Engineer: The target is the phage tail fibre protein N-terminal domain-containing protein from Nitrospinaceae.

Target sequence: MIVDSGLQHMADQMAEQNQAAMSHMAVGTGTNVPANTDTTLQTELSRVALTSVTRSDKKVTYVATFGPGVGTGALTEAGVFNAASAGDMLTRIGFAVKNKGANDTMTVTIEHTYQRVS

Starting minibinder: ESEFLAFLRANVEVETTVRLRITQDDDDDDDDDDDDDSELIQTTRGPPPAFNDPLELKAAAEALLDS

Predicted complex (target, then binder):
Amino acid sequence: MIVDSGLQHMADQMAEQNQAAMSHMAVGTGTNVPANTDTTLQTELSRVALTSVTRSDKKVTYVATFGPGVGTGALTEAGVFNAASAGDMLTRIGFAVKNKGANDTMTVTIEHTYQRVS
Amino acid sequence: ESEFLAFLRANVEVETTVRLRITQDDDDDDDDDDDDDSELIQTTRGPPPAFNDPLELKAAAEALLDS
């Protein structure tokens, strides 16, 4: 069994070795229920570079800003990606429709908060 | 290595919160209420994603170390 200090060391080693960092957020108009096997949004509308990525303890926070004329539509999904196009999707989350107008500036924040299950 | 990731995936869950906030000064000029902002918050829970990102991996490990 791996002890607590071994867990920290292995996580640090894996984090340092090879992972492309998340860099972009996309919004879309797809309405199907997100599934763990998804690799893309259902209907991606727009993708922008993340404004910030931060980790505090067991929480990772992704912030992106969709300015005027960007992501205009009836938005129902968002995802975080490690590339400006295609790439690997970290997460997909669906939500009740949020209408973004062409003159609106929209800030999207996605937070992952981890917790132990037992 | 793969044993480590399997252990993490079996012992943590992730709560995902999305917040969408629109800050807008469009031409609703006849409206005297000051709540032009609209905000939507959705929260879901589920299994952790594949640990392809260094920050996600570190956050998951911190959750295992925390009581």

Nothing here is measured: all structures and effects on binding are a model's predictions.

What does V14→L + N52→K do to the binder?

Analyst: Predicted binding is about the same, so the starting design remains the incumbent. In the binder's first strand, leucine rests against target H112 and Y114, as valine did. Loop position 52 only grazes the target with either side chain, so neither change adds much contact.

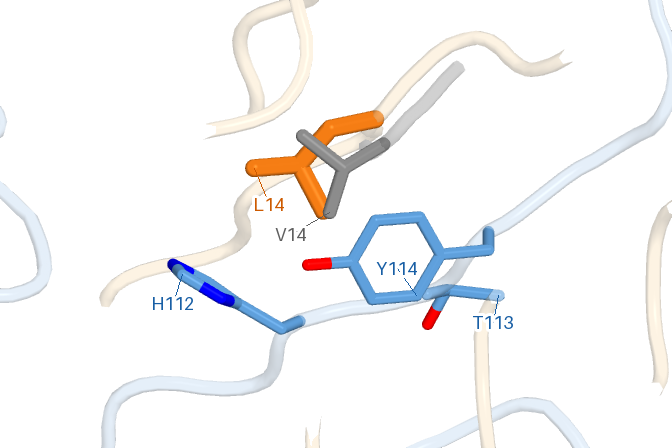
Binder V14→L beside target H112, T113 and Y114, with the old side chain gray, the new one orange and target residues blue. Here and below, any dashes link polar atoms that lie close in one sampled model; the text follows the consensus of the predictions, so the two can differ.

Engineer: What about T23→V?

Analyst: It comes out level in the prediction and is not kept. Position 23 ends the first strand and pairs with target T105 through backbone hydrogen bonding. Valine preserves that pairing and shares threonine's strand-friendly branched shape, which suggests the hydroxyl is dispensable.

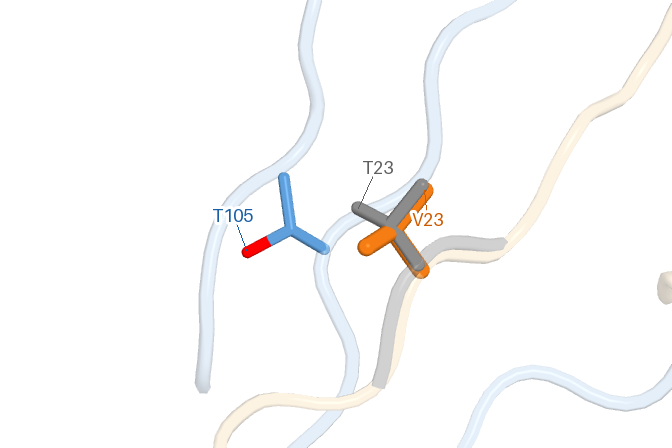
Binder T23→V next to target T105.

Engineer: And E1→S + V14→L?

Analyst: Predicted binding is stronger, and this variant becomes the incumbent. L14 now reaches target T113 as well as H112 and Y114, while position 1 still only brushes target M14. Elsewhere, binder K58 gains a salt bridge to target D12. The larger hydrophobic side chain may fill the site better, but V14→L brought no gain alongside N52→K, so neither change can take sole credit.

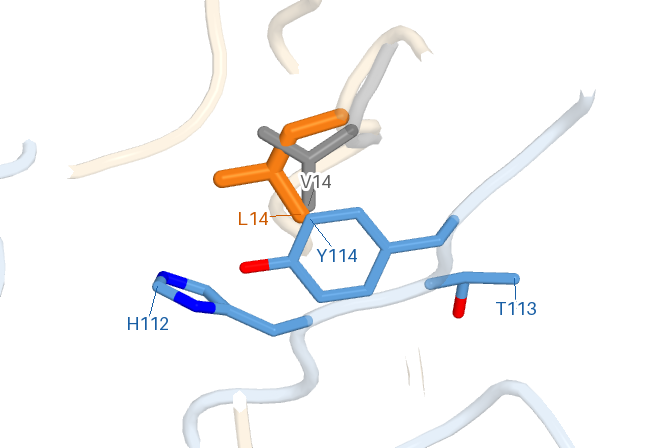
Binder V14→L with target H112, T113 and Y114.

Engineer: How does E13→L + D53→M fare?

Analyst: It falls far behind the incumbent in the prediction. Strand position 13 keeps its backbone pairing with target Q115 and its contact with V117. In the loop before the second helix, D53 made hydrogen bonds with target Q19 and the backbone of M22, whereas methionine merely leans on M22. Losing those polar links may contribute, although removing the glutamate could matter too.

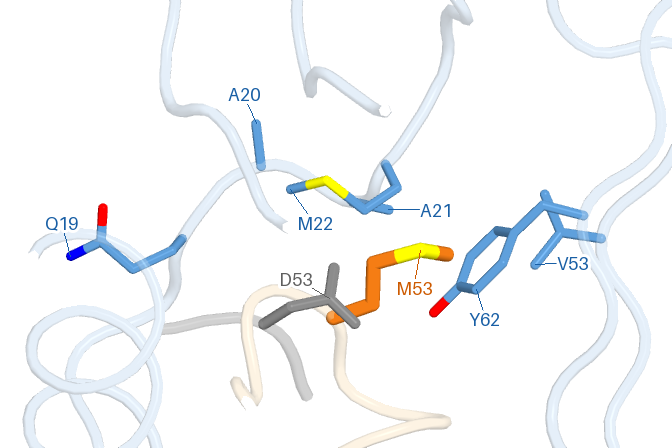
Binder D53→M near target Q19, A20, A21 and M22.

Engineer: What happens with V18→P + I22→V?

Analyst: Predicted binding is much weaker, and the binder can no longer be placed reliably. In the first strand, V18 sat against hydrophobic target residues I93, F95 and I110, and I22 against K98, D104 and M106. Proline lacks an amide hydrogen and restricts the backbone, so a disrupted strand is the likelier cause, though the shorter valine is not tested separately.

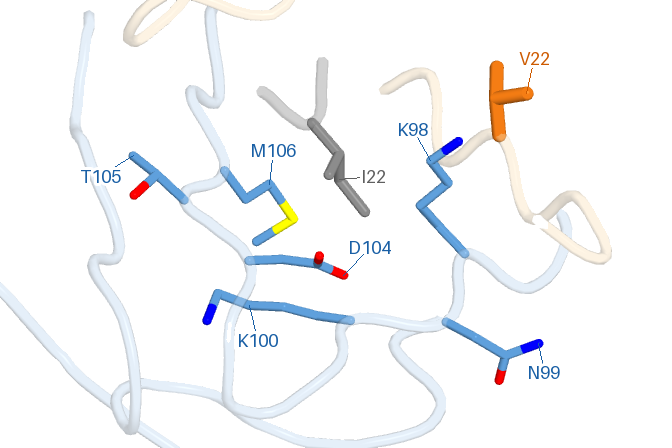
Binder I22→V, laid onto the earlier design's pose, near target K98, D104 and M106.

Engineer: How about L14→H + T16→S?

Analyst: That pair comes out well behind in the prediction. Histidine forms a hydrogen bond to target H112 and still touches Y114, but loses T113. Two places along the strand, serine lacks threonine's methyl group and only skims target I93 and H112. The inference is that this face needs nonpolar bulk, which a new hydrogen bond does not replace.

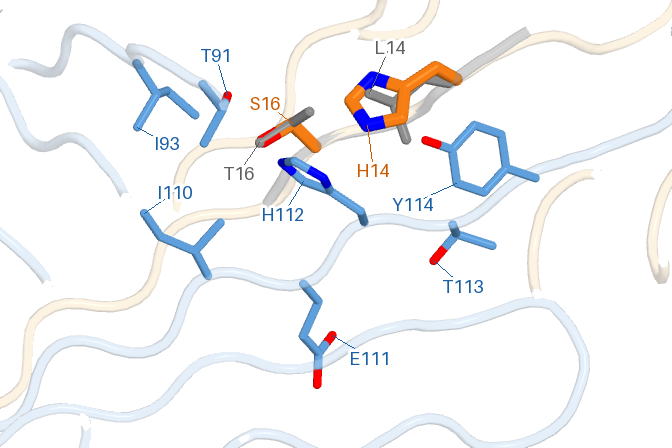
Binder L14→H + T16→S with target I93, H112, T113 and Y114.

Engineer: What does T17→R + T23→R give?

Analyst: Predicted binding holds steady, and the incumbent stays. Both positions keep their backbone pairing, 17 with target E111 and 23 with T105. Side chains alternate between the faces of a strand, so these probably point away from the packed face and have room even for arginine.

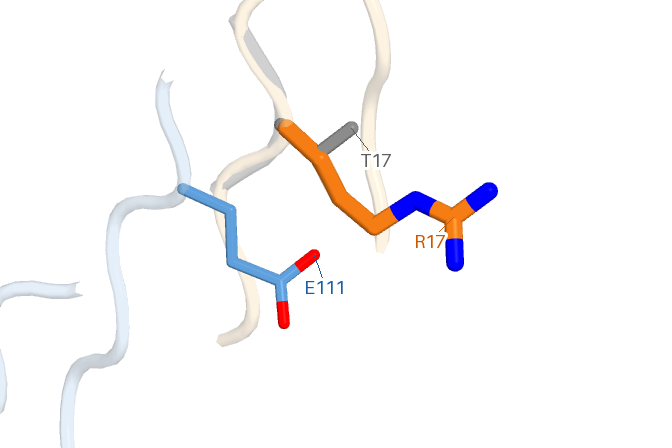
Binder T17→R beside target E111.

Engineer: And R19→P + E39→R?

Analyst: The prediction puts it far behind, with no dependable binding arrangement. R19 paired with target T109 through its backbone, in the middle of the first strand, and proline cannot donate a backbone hydrogen bond. E39, in the second strand, only grazed target K98. The proline is the main suspect, but arginine could also be repelled by that lysine.

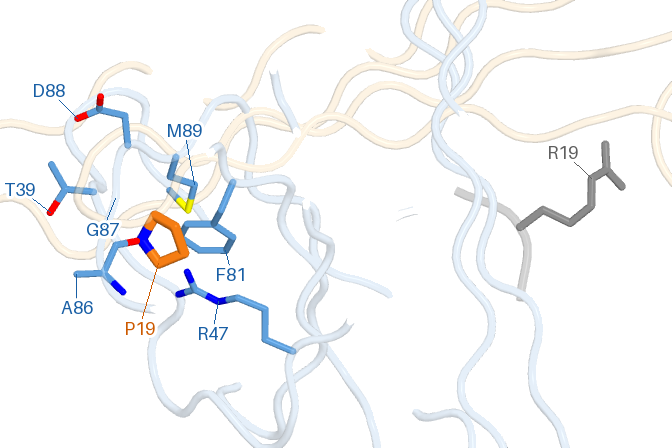
Binder R19→P, laid onto the earlier design's pose, with target residues including F81, D88 and M89.

Engineer: Where does D37→E + P48→W land?

Analyst: Behind the incumbent, with weaker predicted binding. Both changes are in loops. The backbone of D37 made a hydrogen bond to target K98, while glutamate has no lasting contact. Tryptophan lies more fully against target Y114 than proline did, but binder L14 loses target T113 and binder L40 loses K98. The bulky ring may gain its contact at the expense of others.

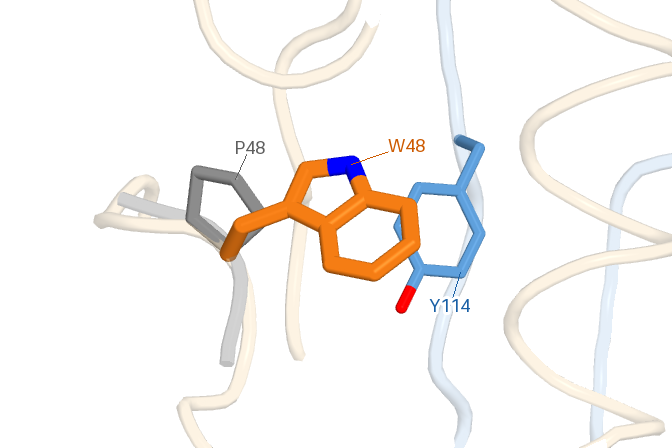
Binder P48→W beside target Y114.

Engineer: What does N52→K do alone?

Analyst: It draws level in the prediction and is left out. Asparagine only brushed target Q19, whereas lysine reaches target D88 and forms a salt bridge. Meanwhile, the bridge from binder K58 to target D12 disappears. The two may offset each other, and exposed charge pairs often add little because water competes for them.

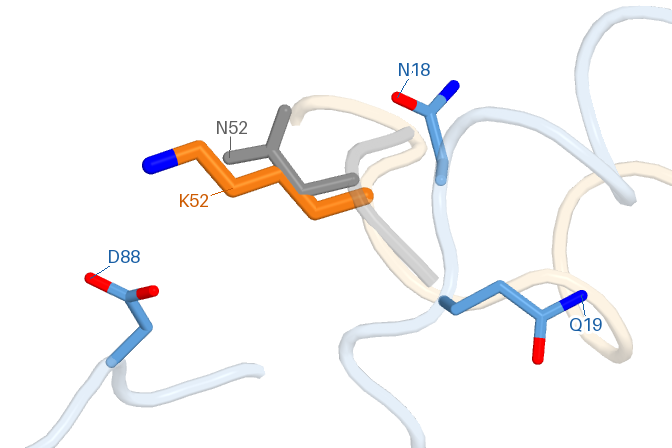
Binder N52→K near target N18, Q19 and D88.

Engineer: And its neighbor, F51→L?

Analyst: Predicted binding is stronger, making this the new incumbent, with S1, L14 and L51. Phenylalanine in this loop lay against target Y114. Leucine instead settles among target M22, D88 and L90, where a smaller, flexible hydrophobic side chain plausibly fits better. Binder D53 loses its hydrogen bond to the M22 backbone, so that bond is apparently not essential.

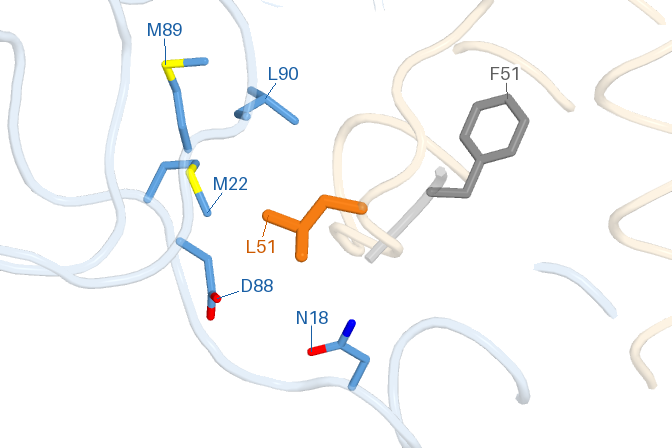
Binder F51→L, with the old binder laid onto the new pose, near target M22, D88 and L90.

Engineer: What about V12→A + P48→V?

Analyst: It comes out behind in the prediction. V12, at the start of the first strand, rested on target Y114. Alanine loses that contact and just grazes target Q115 and V117. Loop position 48 touches Y114 as either proline or valine, so the contacts point toward position 12, without isolating it.

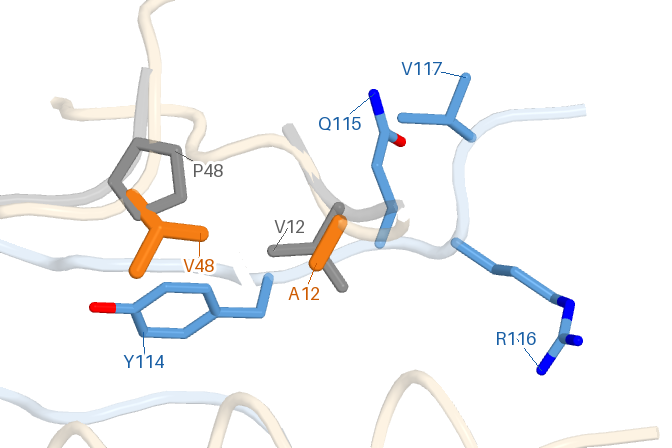
Binder V12→A + P48→V with target Y114, Q115 and V117.

Engineer: How does T23→V + Q24→P compare?

Analyst: Predicted binding is essentially unchanged, so the incumbent stands. Valine again preserves backbone pairing with target T105, and position 24 has only a glancing contact with target D104 before and after. Proline is probably tolerated here because it sits in the loop beyond the paired strand.

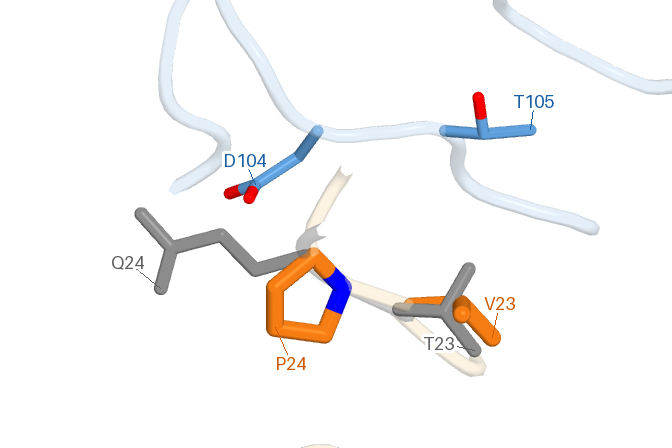
Binder T23→V + Q24→P beside target D104 and T105.

Engineer: And V12→A by itself?

Analyst: Predicted binding is much weaker. Alanine again loses target Y114, and this time the strand pairing slips by two residues: binder E13 pairs with target V117 instead of Q115, and binder E15 with Q115. Binder L14 also loses target H112. Valine therefore seems to help hold the strand in register. The contacts do not show why adding P48→V gave a milder loss.

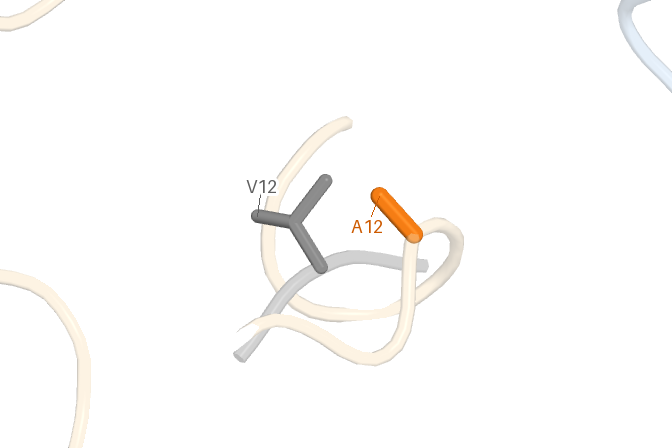
Binder V12→A, with the old binder laid onto the new pose and no target residue close enough to be drawn.

Engineer: What does E13→L + E56→K do?

Analyst: It ends up far behind in the prediction, with the binder's position uncertain. E56, in the second helix, made hydrogen bonds to target Y62, H112 and Y114 while nestling against V60 and L90. Lysine cannot accept hydrogen bonds as a carboxylate does, so it likely breaks that network. However, E13→L, at the position paired with target Q115, appears in two variants with large predicted losses and cannot be cleared.

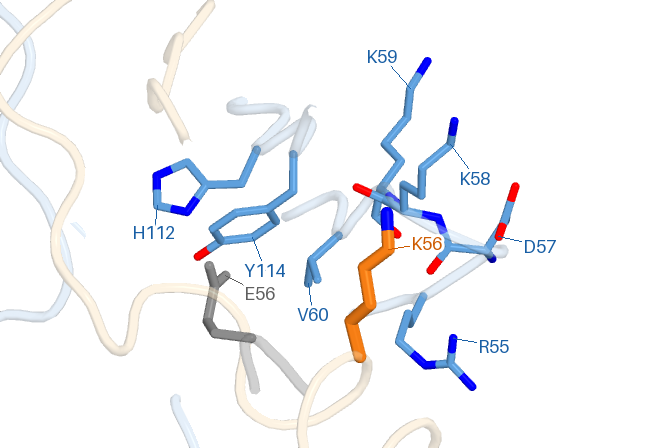
Binder E56→K, laid onto the earlier design's pose, near target V60, H112 and Y114.

Engineer: And L40→M + Q42→Y?

Analyst: The prediction is about even, and neither change is kept. In the second strand, methionine trades target F95 for V97 while keeping A96 and K98. Tyrosine retains glutamine's contact with F95 and hydrogen bond to the A96 backbone, adds packing against A96, and loses the bond to G94. These exchanges seem to balance.

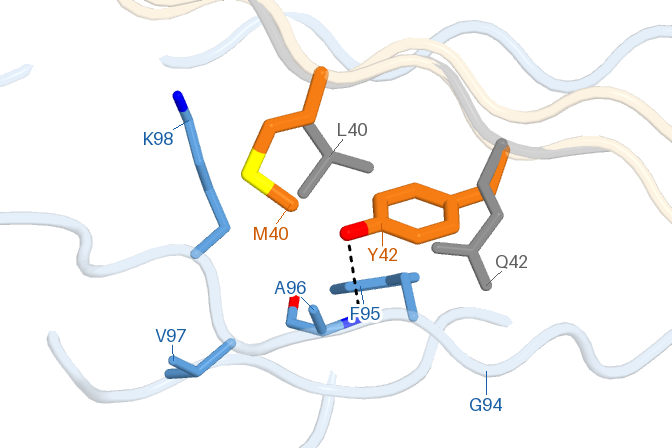
Binder L40→M + Q42→Y along target G94, F95, A96, V97 and K98.

Engineer: Which design is best overall?

Analyst: The one carrying E1→S + V14→L + F51→L. Its predicted binding is much stronger than the starting design's, and its interface is modelled with confidence.

Final sequence: SSEFLAFLRANVELETTVRLRITQDDDDDDDDDDDDDSELIQTTRGPPPALNDPLELKAAAEALLDS

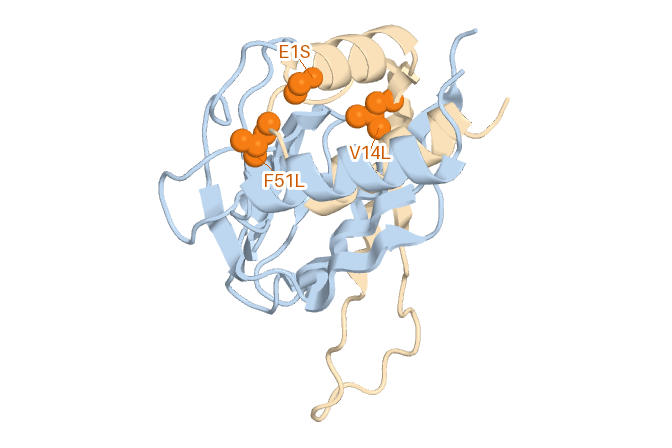
The whole final complex, with the target pale blue, the binder pale orange and side chains that differ from the start as orange spheres.

Engineer: What does this target want from a binder?

Analyst: The predictions favor an unbroken strand paired with the target's backbone from T105 to V117. Its packed face needs side chains with nonpolar bulk: binder V12 and L14 at target Y114, T16 and V18 at target I93, and L20 and I22 at target M106. Binder positions 17 and 23 accept other side chains, and the second strand tolerates some exchange around target F95.

Beyond the strands, the predictions favor leucine over phenylalanine at binder position 51, against target M22 and L90. They also support keeping binder E56 as a hydrogen-bond acceptor for target Y62, H112 and Y114.

The clearest thing to avoid is shrinking binder V12 to alanine. From paired changes, the predictions also argue against proline within the paired strand, more polar residues at 14 and 16, lysine at 56, and hydrophobic replacements for E13 and D53. An extra salt bridge or aromatic contact does not by itself ensure stronger predicted binding.